Shaping a nanobody against a cupin domain

A leucine on a short helical stretch was the hub of the binding site on this target, a cupin type-2 domain-containing protein. Around it lay a mixed surface of nonpolar side chains, aspartates, lysines and accessible backbone. The binder was a nanobody. Nothing here was measured in an experiment: all structures and effects on binding were computed predictions.

Target sequence: MTKVKDTASLIGDTFNPFPEPYKSILGDSECKGLGDLFGLTQFGVNLEILEPNAQSALRHWHTKSDEFLYLLEGELCLIMDGGEQVMKRGMCVGFPGGVENGHHLVNRSDKQAKFIVIGSRVAGDKAHYPDDDFKWVEASSGNWVACRKDGTRY

Starting nanobody: QVQLVESGGGLVQAGGSLRLSCAASERSFSRYSFGWFRQAPGKEREFVAAIIIMDDDTDYADSVKGRFTISRDNNKNTISLQMNSLKPEDTAVYYCAAARRGPYLELAEEYEHWGQGTQVTVSS

Predicted complex (target, then binder):
């Protein structure tokens, strides 16, 4: 029987898979994979908790996957092509797949911030990182490997 | 990718106790659910116990309820199976397994990563 869960009691993942220098730049965060908890396969639902000075990701856009963000607590700076906007509790934003608007959230406050991110899982999707010499490359094992844009591994 | 290595198997007398351990190699340990399965010679692999992603919720096969306890240590990246009141029927190779998702943890096909197994033999 499916059970309702209190997200406050769940223990998330603090592991950062990015190589240096990006690991240090991204700072400290915790991710609770709520979609995976319930076996959802068609999209990800993650509760993200960003410490002061942390970033949600390197600034990026997706070729196919839609992304939706909803602020639960605290304050985050949304950085996009064309500028920045402050997001506070209750604010939301969406990024359709295929639209080349690199985006991410940065916690410039002195307190934790929390948000939900929902992302569709579309075969053949790729993330592009406009500011960084970085891309993910899928290995034959199915694992994703951190590479420079010329294909060399970090 | 998670690599899983079981340890702690051995020979034990009926009524005794044994603690199995499963070491995971990946640092994204908290993103997985874990299960223990067992297989006796000539029999189908069967579910023993599971612990769900991000939570201490557990599930057990009826045959081991009250005798076995699964636990997880996120700091050491280990999963344990404490087996008490062992019976000869518990004799099997025990496998640790990892899955990225809940909630159908009694189903072996939900698990993407498997250990090589550790033998448990319970003598009369």
């Amino acid at each position: 029987m499916t059970k309702v869960k209190d997200t406050a009691s769940l223990i998330g993942d603090t592991f950062n898979p990015f190589p240096e220098p990006y690991k240090s730049i991204l700072g400290d965060s915790e991710c609770k994979g709520l979609g995976d908890l319930f076996g959802l396969t068609q999209f990800g639902v993650n509760l993200e908790i960003l410490e002061p000075n942390a970033q949600s990701a390197l600034r990026h856009w997706h070729t196919k996957s839609d992304e939706f963000l909803y602020l639960l607590e605290g304050e985050l700076c949304l950085i996009m092509d064309g500028g920045e906007q402050v997001m506070k509790r209750g604010m939301c934003v969406g990024f359709p797949g295929g639209v080349e608007n690199g985006h991410h959230l940065v916690n410039r406050s002195d307190k934790q911030a929390k948000f939900i991110v929902i992302g569709s899982r579309v075969a053949g999707d790729k993330a592009h990182y406009p500011d960084d010499d970085f891309k993910w490359v899928e290995a034959s094992s199915g694992n994703w490997v951190a590479c420079r844009k010329d294909g060399t591994r970090y | 990718q998670v690599q899983l290595v079981e340890s702690g198997g051995g020979l034990v007398q009926a009524g005794g106790s044994l603690r199995l351990s499963c070491a995971a190699s990946e640092r994204s340990f908290s993103r997985y659910s874990f299960g223990w399965f067992r297989q006796a010679p000539g029999k189908e692999r069967e579910f023993v116990a599971a612990i769900i992603i991000m939570d201490d919720d557990t599930d057990y096969a009826d045959s081991v309820k009250g005798r076995f306890t699964i636990s997880r240590d996120n700091n050491k990246n280990t999963i344990s199976l404490q087996m008490n009141s062992l019976k000869p029927e518990d004799t099997a190779v025990y496998y640790c397994a990892a899955a990225r998702r809940g909630p159908y943890l009694e189903l072996a096909e939900e698990y993407e990563h498997w250990g090589q197994g550790t033998q448990v033999t319970v003598s009369s």

Residues were numbered sequentially along each chain, without an antibody numbering scheme. In the starting model, that leucine, target Leu37, met Ile52, Ile53 and Met54 of the binder's CDR2, while binder Asp55 and Asp57 paired with target lysines. CDR1 lay along target Gly12, Asp13 and Phe15, and CDR3 reached target Asp36 and Gly39. Each design was made from, and compared with, the best one so far, called the template.

The first design, Ile52Leu/Asp57Tyr, was predicted to destabilize the complex. In the template, binder Ile52 rested against target Leu37, and binder Asp57 formed salt bridges with target Lys3 and Lys5. The variant could not be placed reliably, so its contacts were unknown. Removing a negative charge beside lysines was a plausible cost, but it could not be separated from the altered branching at position 52.

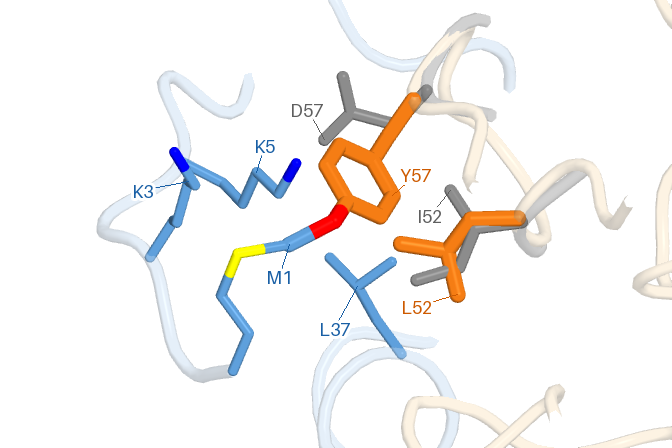
Ile52Leu/Asp57Tyr, with old side chains in gray, new ones in orange, and target Met1, Lys3, Lys5 and Leu37 in blue. Here and below, any dashes link polar atoms that lie close in one sampled model; the description keeps to bonds found in a majority of the models.

Arg101His, in CDR3, was predicted to stabilize the complex greatly, and this design became the template. The arginine had lain against target Gly39 and Thr41, with its positive charge close to target Arg121. The histidine only grazed target Asp36 and Gly39, while binder Ser30 gained a hydrogen bond to the backbone of target Asp13. Histidine is shorter and mostly neutral, so relief of charge repulsion probably outweighed the lost packing.

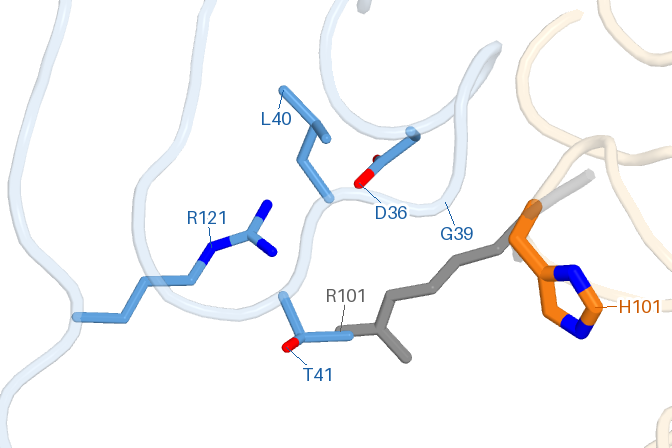
Arg101His beside target Asp36, Gly39, Thr41 and Arg121.

Ser30Asn, in CDR1, was predicted to stabilize the complex and was carried forward. Serine had hydrogen-bonded to the backbone of target Gly12 and Asp13. Asparagine kept the bond to Gly12, gave up the other, and settled against Ile11 and Gly12. Its larger amide may have covered more surface while still offering the backbone a polar partner.

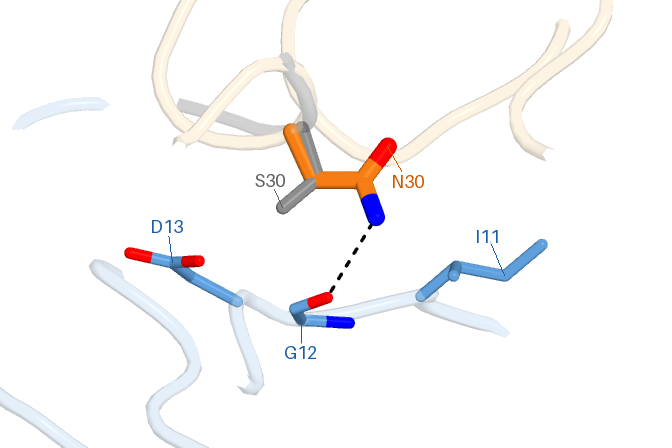
Ser30Asn with target Ile11, Gly12 and Asp13.

With Ile53Met, in CDR2, the prediction was a destabilized complex. Isoleucine had leaned on target Leu37, whereas methionine merely brushed Ile11. Binder Ile52 also lost Leu37, and binder Asn30 and Met54 lost their packing against Ile11. A new salt bridge from binder Arg100 to target Asp36 apparently did not make up for the loosened nonpolar contacts.

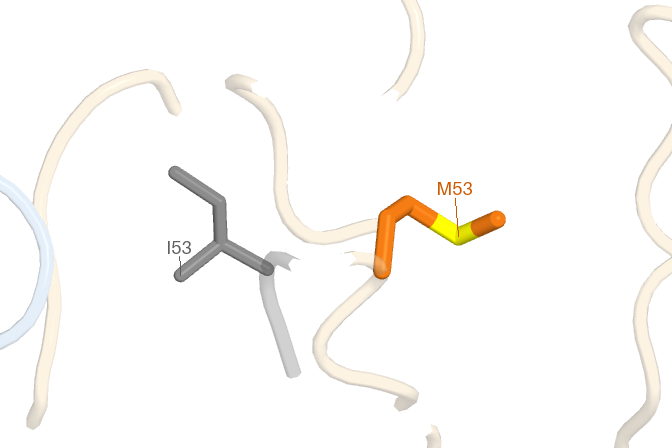
Ile53Met, with the old binder laid onto the new pose and no target residue near enough to draw.

Pro103Ala, in CDR3, was predicted to destabilize the complex. Proline had covered target Phe38 and Gly39, and alanine reached only Phe38. Binder His101 gained packing against target Asp36, but binder Asn30 lost target Ile11. The proline ring probably supplied both contact surface and a useful restraint on the loop.

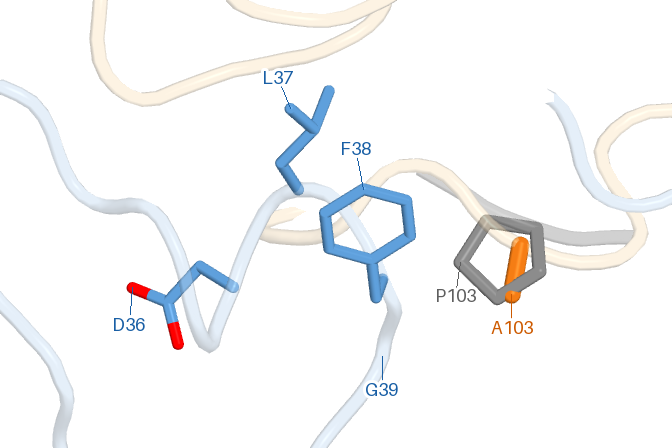
Pro103Ala facing target Asp36, Leu37, Phe38 and Gly39.

Ile53Met/Ala108Glu was predicted to stabilize the complex, and both substitutions entered the template. This time Met53 kept the contact that isoleucine had made with target Leu37 and extended it to Asp36. Binder position 108, in CDR3, had no lasting contact with the target as either alanine or glutamate. Since Ile53Met alone had fared worse on the same template, Glu108 made the difference between the two designs, although its contacts did not explain how. It was never tried alone, so whether methionine added anything remained open.

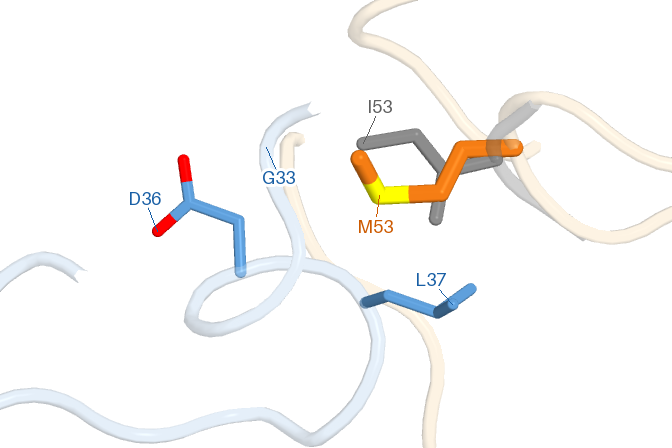
Ile53Met in the paired design, with target Gly33, Asp36 and Leu37.

Ser28Leu, in CDR1, was predicted to destabilize the complex severely. The template's serine formed a hydrogen bond with target Asp13, while leucine found no persistent partner. A hydrocarbon side chain cannot replace a hydroxyl in such a bond, which likely accounted for the loss.

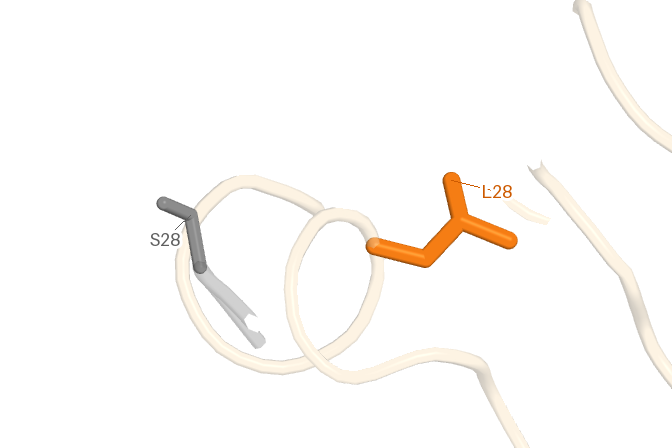
Ser28Leu, with the old binder superposed on the new pose and no target residue within drawing range.

For Asn30Leu, a large destabilization was predicted. Leucine lay against target Ile11 but gave up asparagine's hydrogen bond to the Gly12 backbone. In CDR2, binder Ile52 lost target Leu37, and binder Met53 lost both Asp36 and Leu37. Serine and asparagine had each bonded to Gly12, suggesting that this polar link helped to seat the binder.

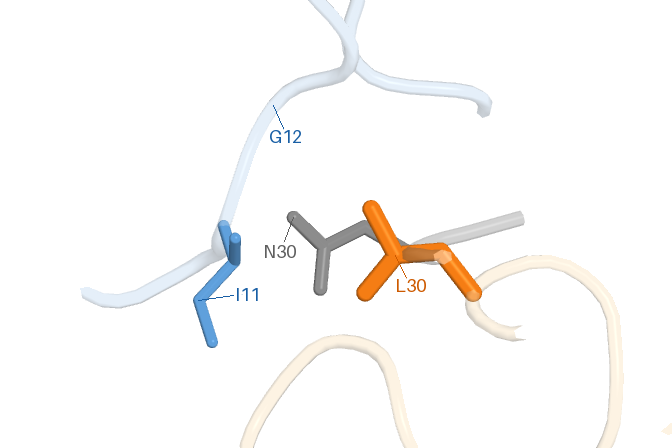
Asn30Leu next to target Ile11 and Gly12.

Met53Leu/Pro103Leu was predicted to destabilize the complex markedly. Leu53 retained target Leu37 but lacked methionine's contact with Asp36. Leu103 met target Phe38 and Gly39 as proline had, and binder Asn30 gained packing against target Gly12. These modest changes explained little of so large an effect. Loss of proline's rigidity may have mattered, but neither substitution was isolated.

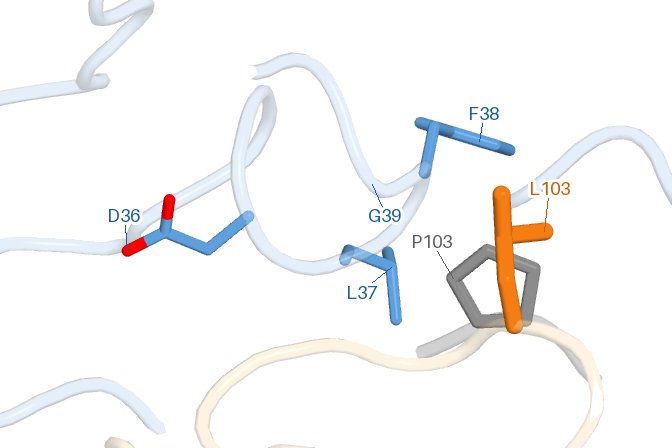
Pro103Leu from the paired design, with target Asp36, Leu37, Phe38 and Gly39.

The CDR3 pair Arg100Tyr/Gly102Tyr was predicted to destabilize the complex strongly. Position 100 only skimmed target Asp36, before and after. Gly102 had made backbone-to-backbone hydrogen bonds with target Asp36 and Leu37, whereas Tyr102 held no stable contact, and binder Ile52 and Met53 lost their packing on the same target stretch. Having no side chain, glycine probably let the backbones approach closely, though the cost could not be assigned to either tyrosine alone.

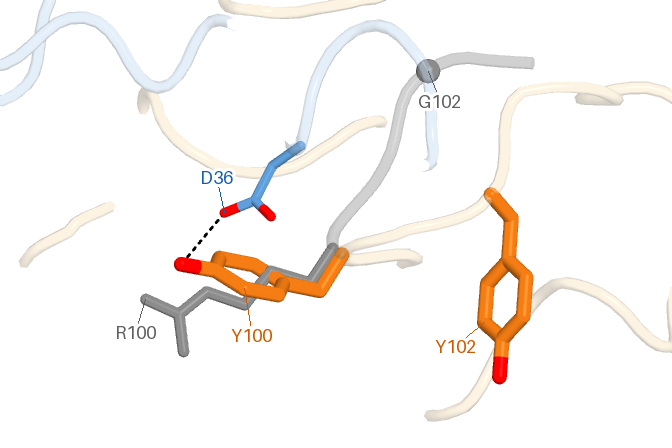
Arg100Tyr/Gly102Tyr with target Asp36, the old binder laid onto the new pose.

Arg27Thr/Arg100Tyr brought a large predicted destabilization. Thr27, in CDR1, still rested on target Phe15 as arginine had, and Tyr100 made fuller contact with target Asp36 than Arg100 had. However, binder Ile52 came away from Leu37, and binder Met53 from Asp36 and Leu37. A local gain thus seemed to be outweighed by losses in another loop, for which either substitution could have been responsible.

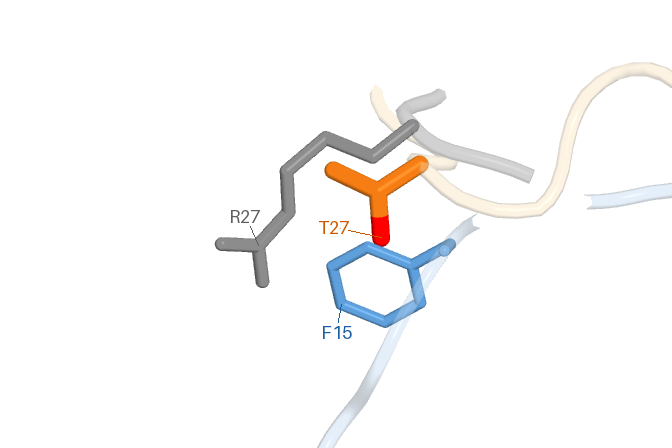
Arg27Thr from the paired design, beside target Phe15.

Arg31Asn, in CDR1, was predicted to destabilize the complex sharply. Arginine had lain against target Asp13 and formed a salt bridge with it. Asparagine kept the contact and made a hydrogen bond, but binder Ile52 and Met53 again lost their hold around target Leu37. A short, neutral amide was apparently a poor replacement for arginine's reach and charge.

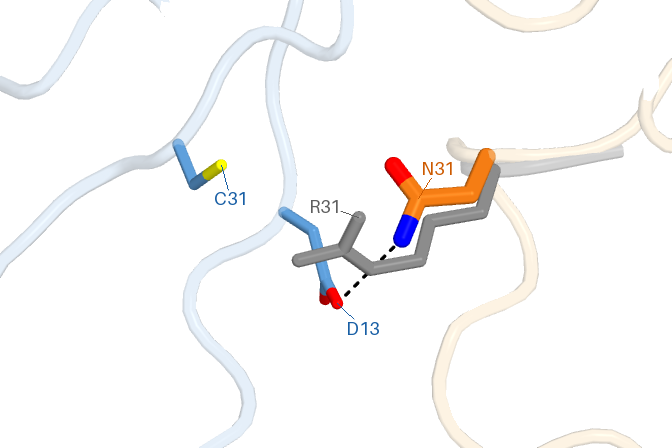
Arg31Asn with target Asp13 and Cys31.

The prediction for Arg100Asn was a greatly destabilized complex. Both side chains made only glancing contact with target Asp36, so the contacts offered no explanation. Arginine might have contributed a longer-range attraction to that aspartate or supported the shape of CDR3.

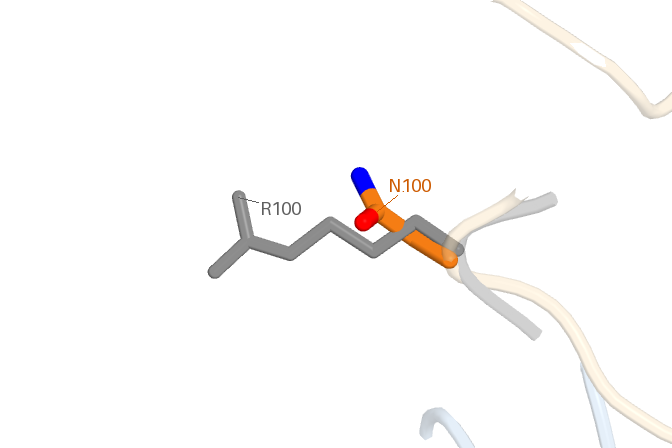
Arg100Asn, with no target residue close enough to be shown.

Ser28Asn was predicted to destabilize the complex by a wide margin. Serine's hydrogen bond to target Asp13 gave way to faint contact with Asp13 and Phe15. Asparagine can form hydrogen bonds, so polarity alone seemed insufficient here. Together with the leucine result, this pointed to a need for serine's small size and the placement of its hydroxyl.

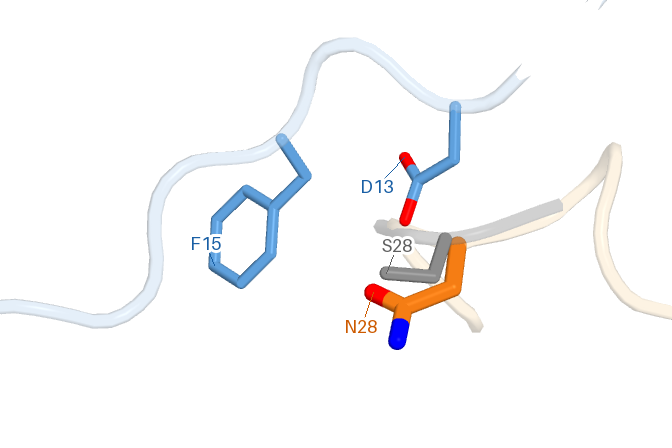
Ser28Asn near target Asp13 and Phe15.

Arg100Lys was predicted to destabilize the complex heavily. Lysine, like arginine, scarcely reached target Asp36, and the contacts again left the result unexplained. Because lysine kept the positive charge, simple attraction could not account for the preference. The shape or hydrogen bonding of arginine's guanidinium group may have mattered, perhaps within the binder itself.

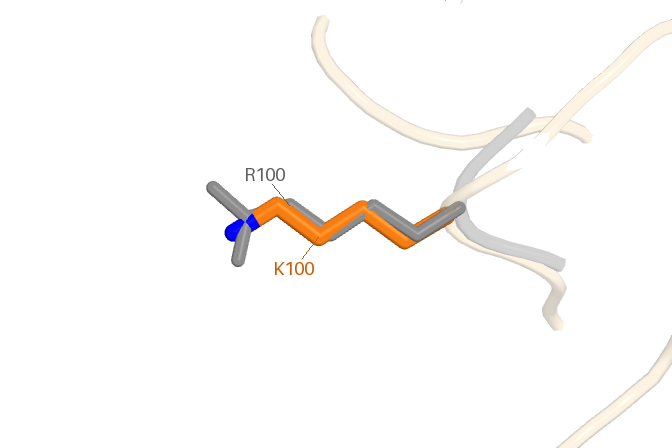
Arg100Lys, with no target residue near enough to appear.

The best design overall was Ser30Asn/Ile53Met/Arg101His/Ala108Glu. It was predicted to form a far more stable complex than the starting nanobody, and its interface was modelled with confidence.

Final nanobody: QVQLVESGGGLVQAGGSLRLSCAASERSFNRYSFGWFRQAPGKEREFVAAIIMMDDDTDYADSVKGRFTISRDNNKNTISLQMNSLKPEDTAVYYCAAARHGPYLELEEEYEHWGQGTQVTVSS

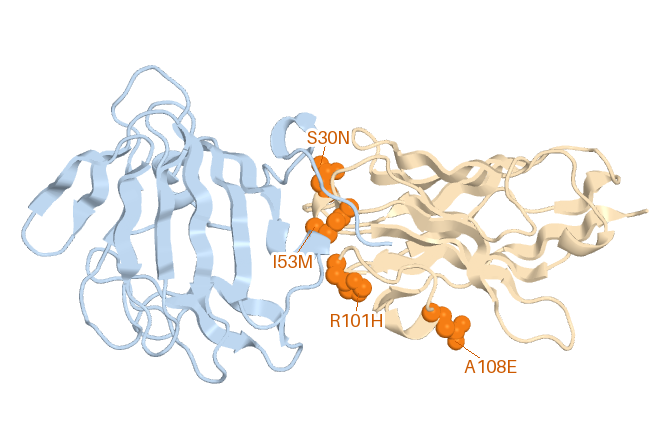
The whole final complex, with the target in pale blue, the binder in pale orange and the side chains changed from the start as orange spheres.

The predictions favored a binder that covered target Leu37 with nonpolar side chains: Ile52, Met54 and, when accompanied by Glu108, Met53. Met54 also spanned target Leu10, Ile11, Lys32 and Gly33, and acidic Asp55 and Asp57 paired with target Lys5, although none of these three was varied alone. In CDR1, the preference was for precise polar partners, with a small hydroxyl at 28 and an arginine at 31 for target Asp13, and an amide at 30 for the Gly12 backbone, while Arg27 lay on target Phe15. In CDR3, the favored arrangement kept Gly102 bonded to the target backbone, Pro103 against target Phe38 and Gly39, arginine at 100, and a mostly neutral histidine at 101.

The predictions argued against a positive charge beside target Arg121, against leucine in place of CDR1's hydrogen-bonding residues and, less certainly, against bulk at 102 or loss of the acid at 57. Even conservative exchanges at 28 and 100 were disfavored, as was every design that drew Ile52 and Met53 away from target Leu37.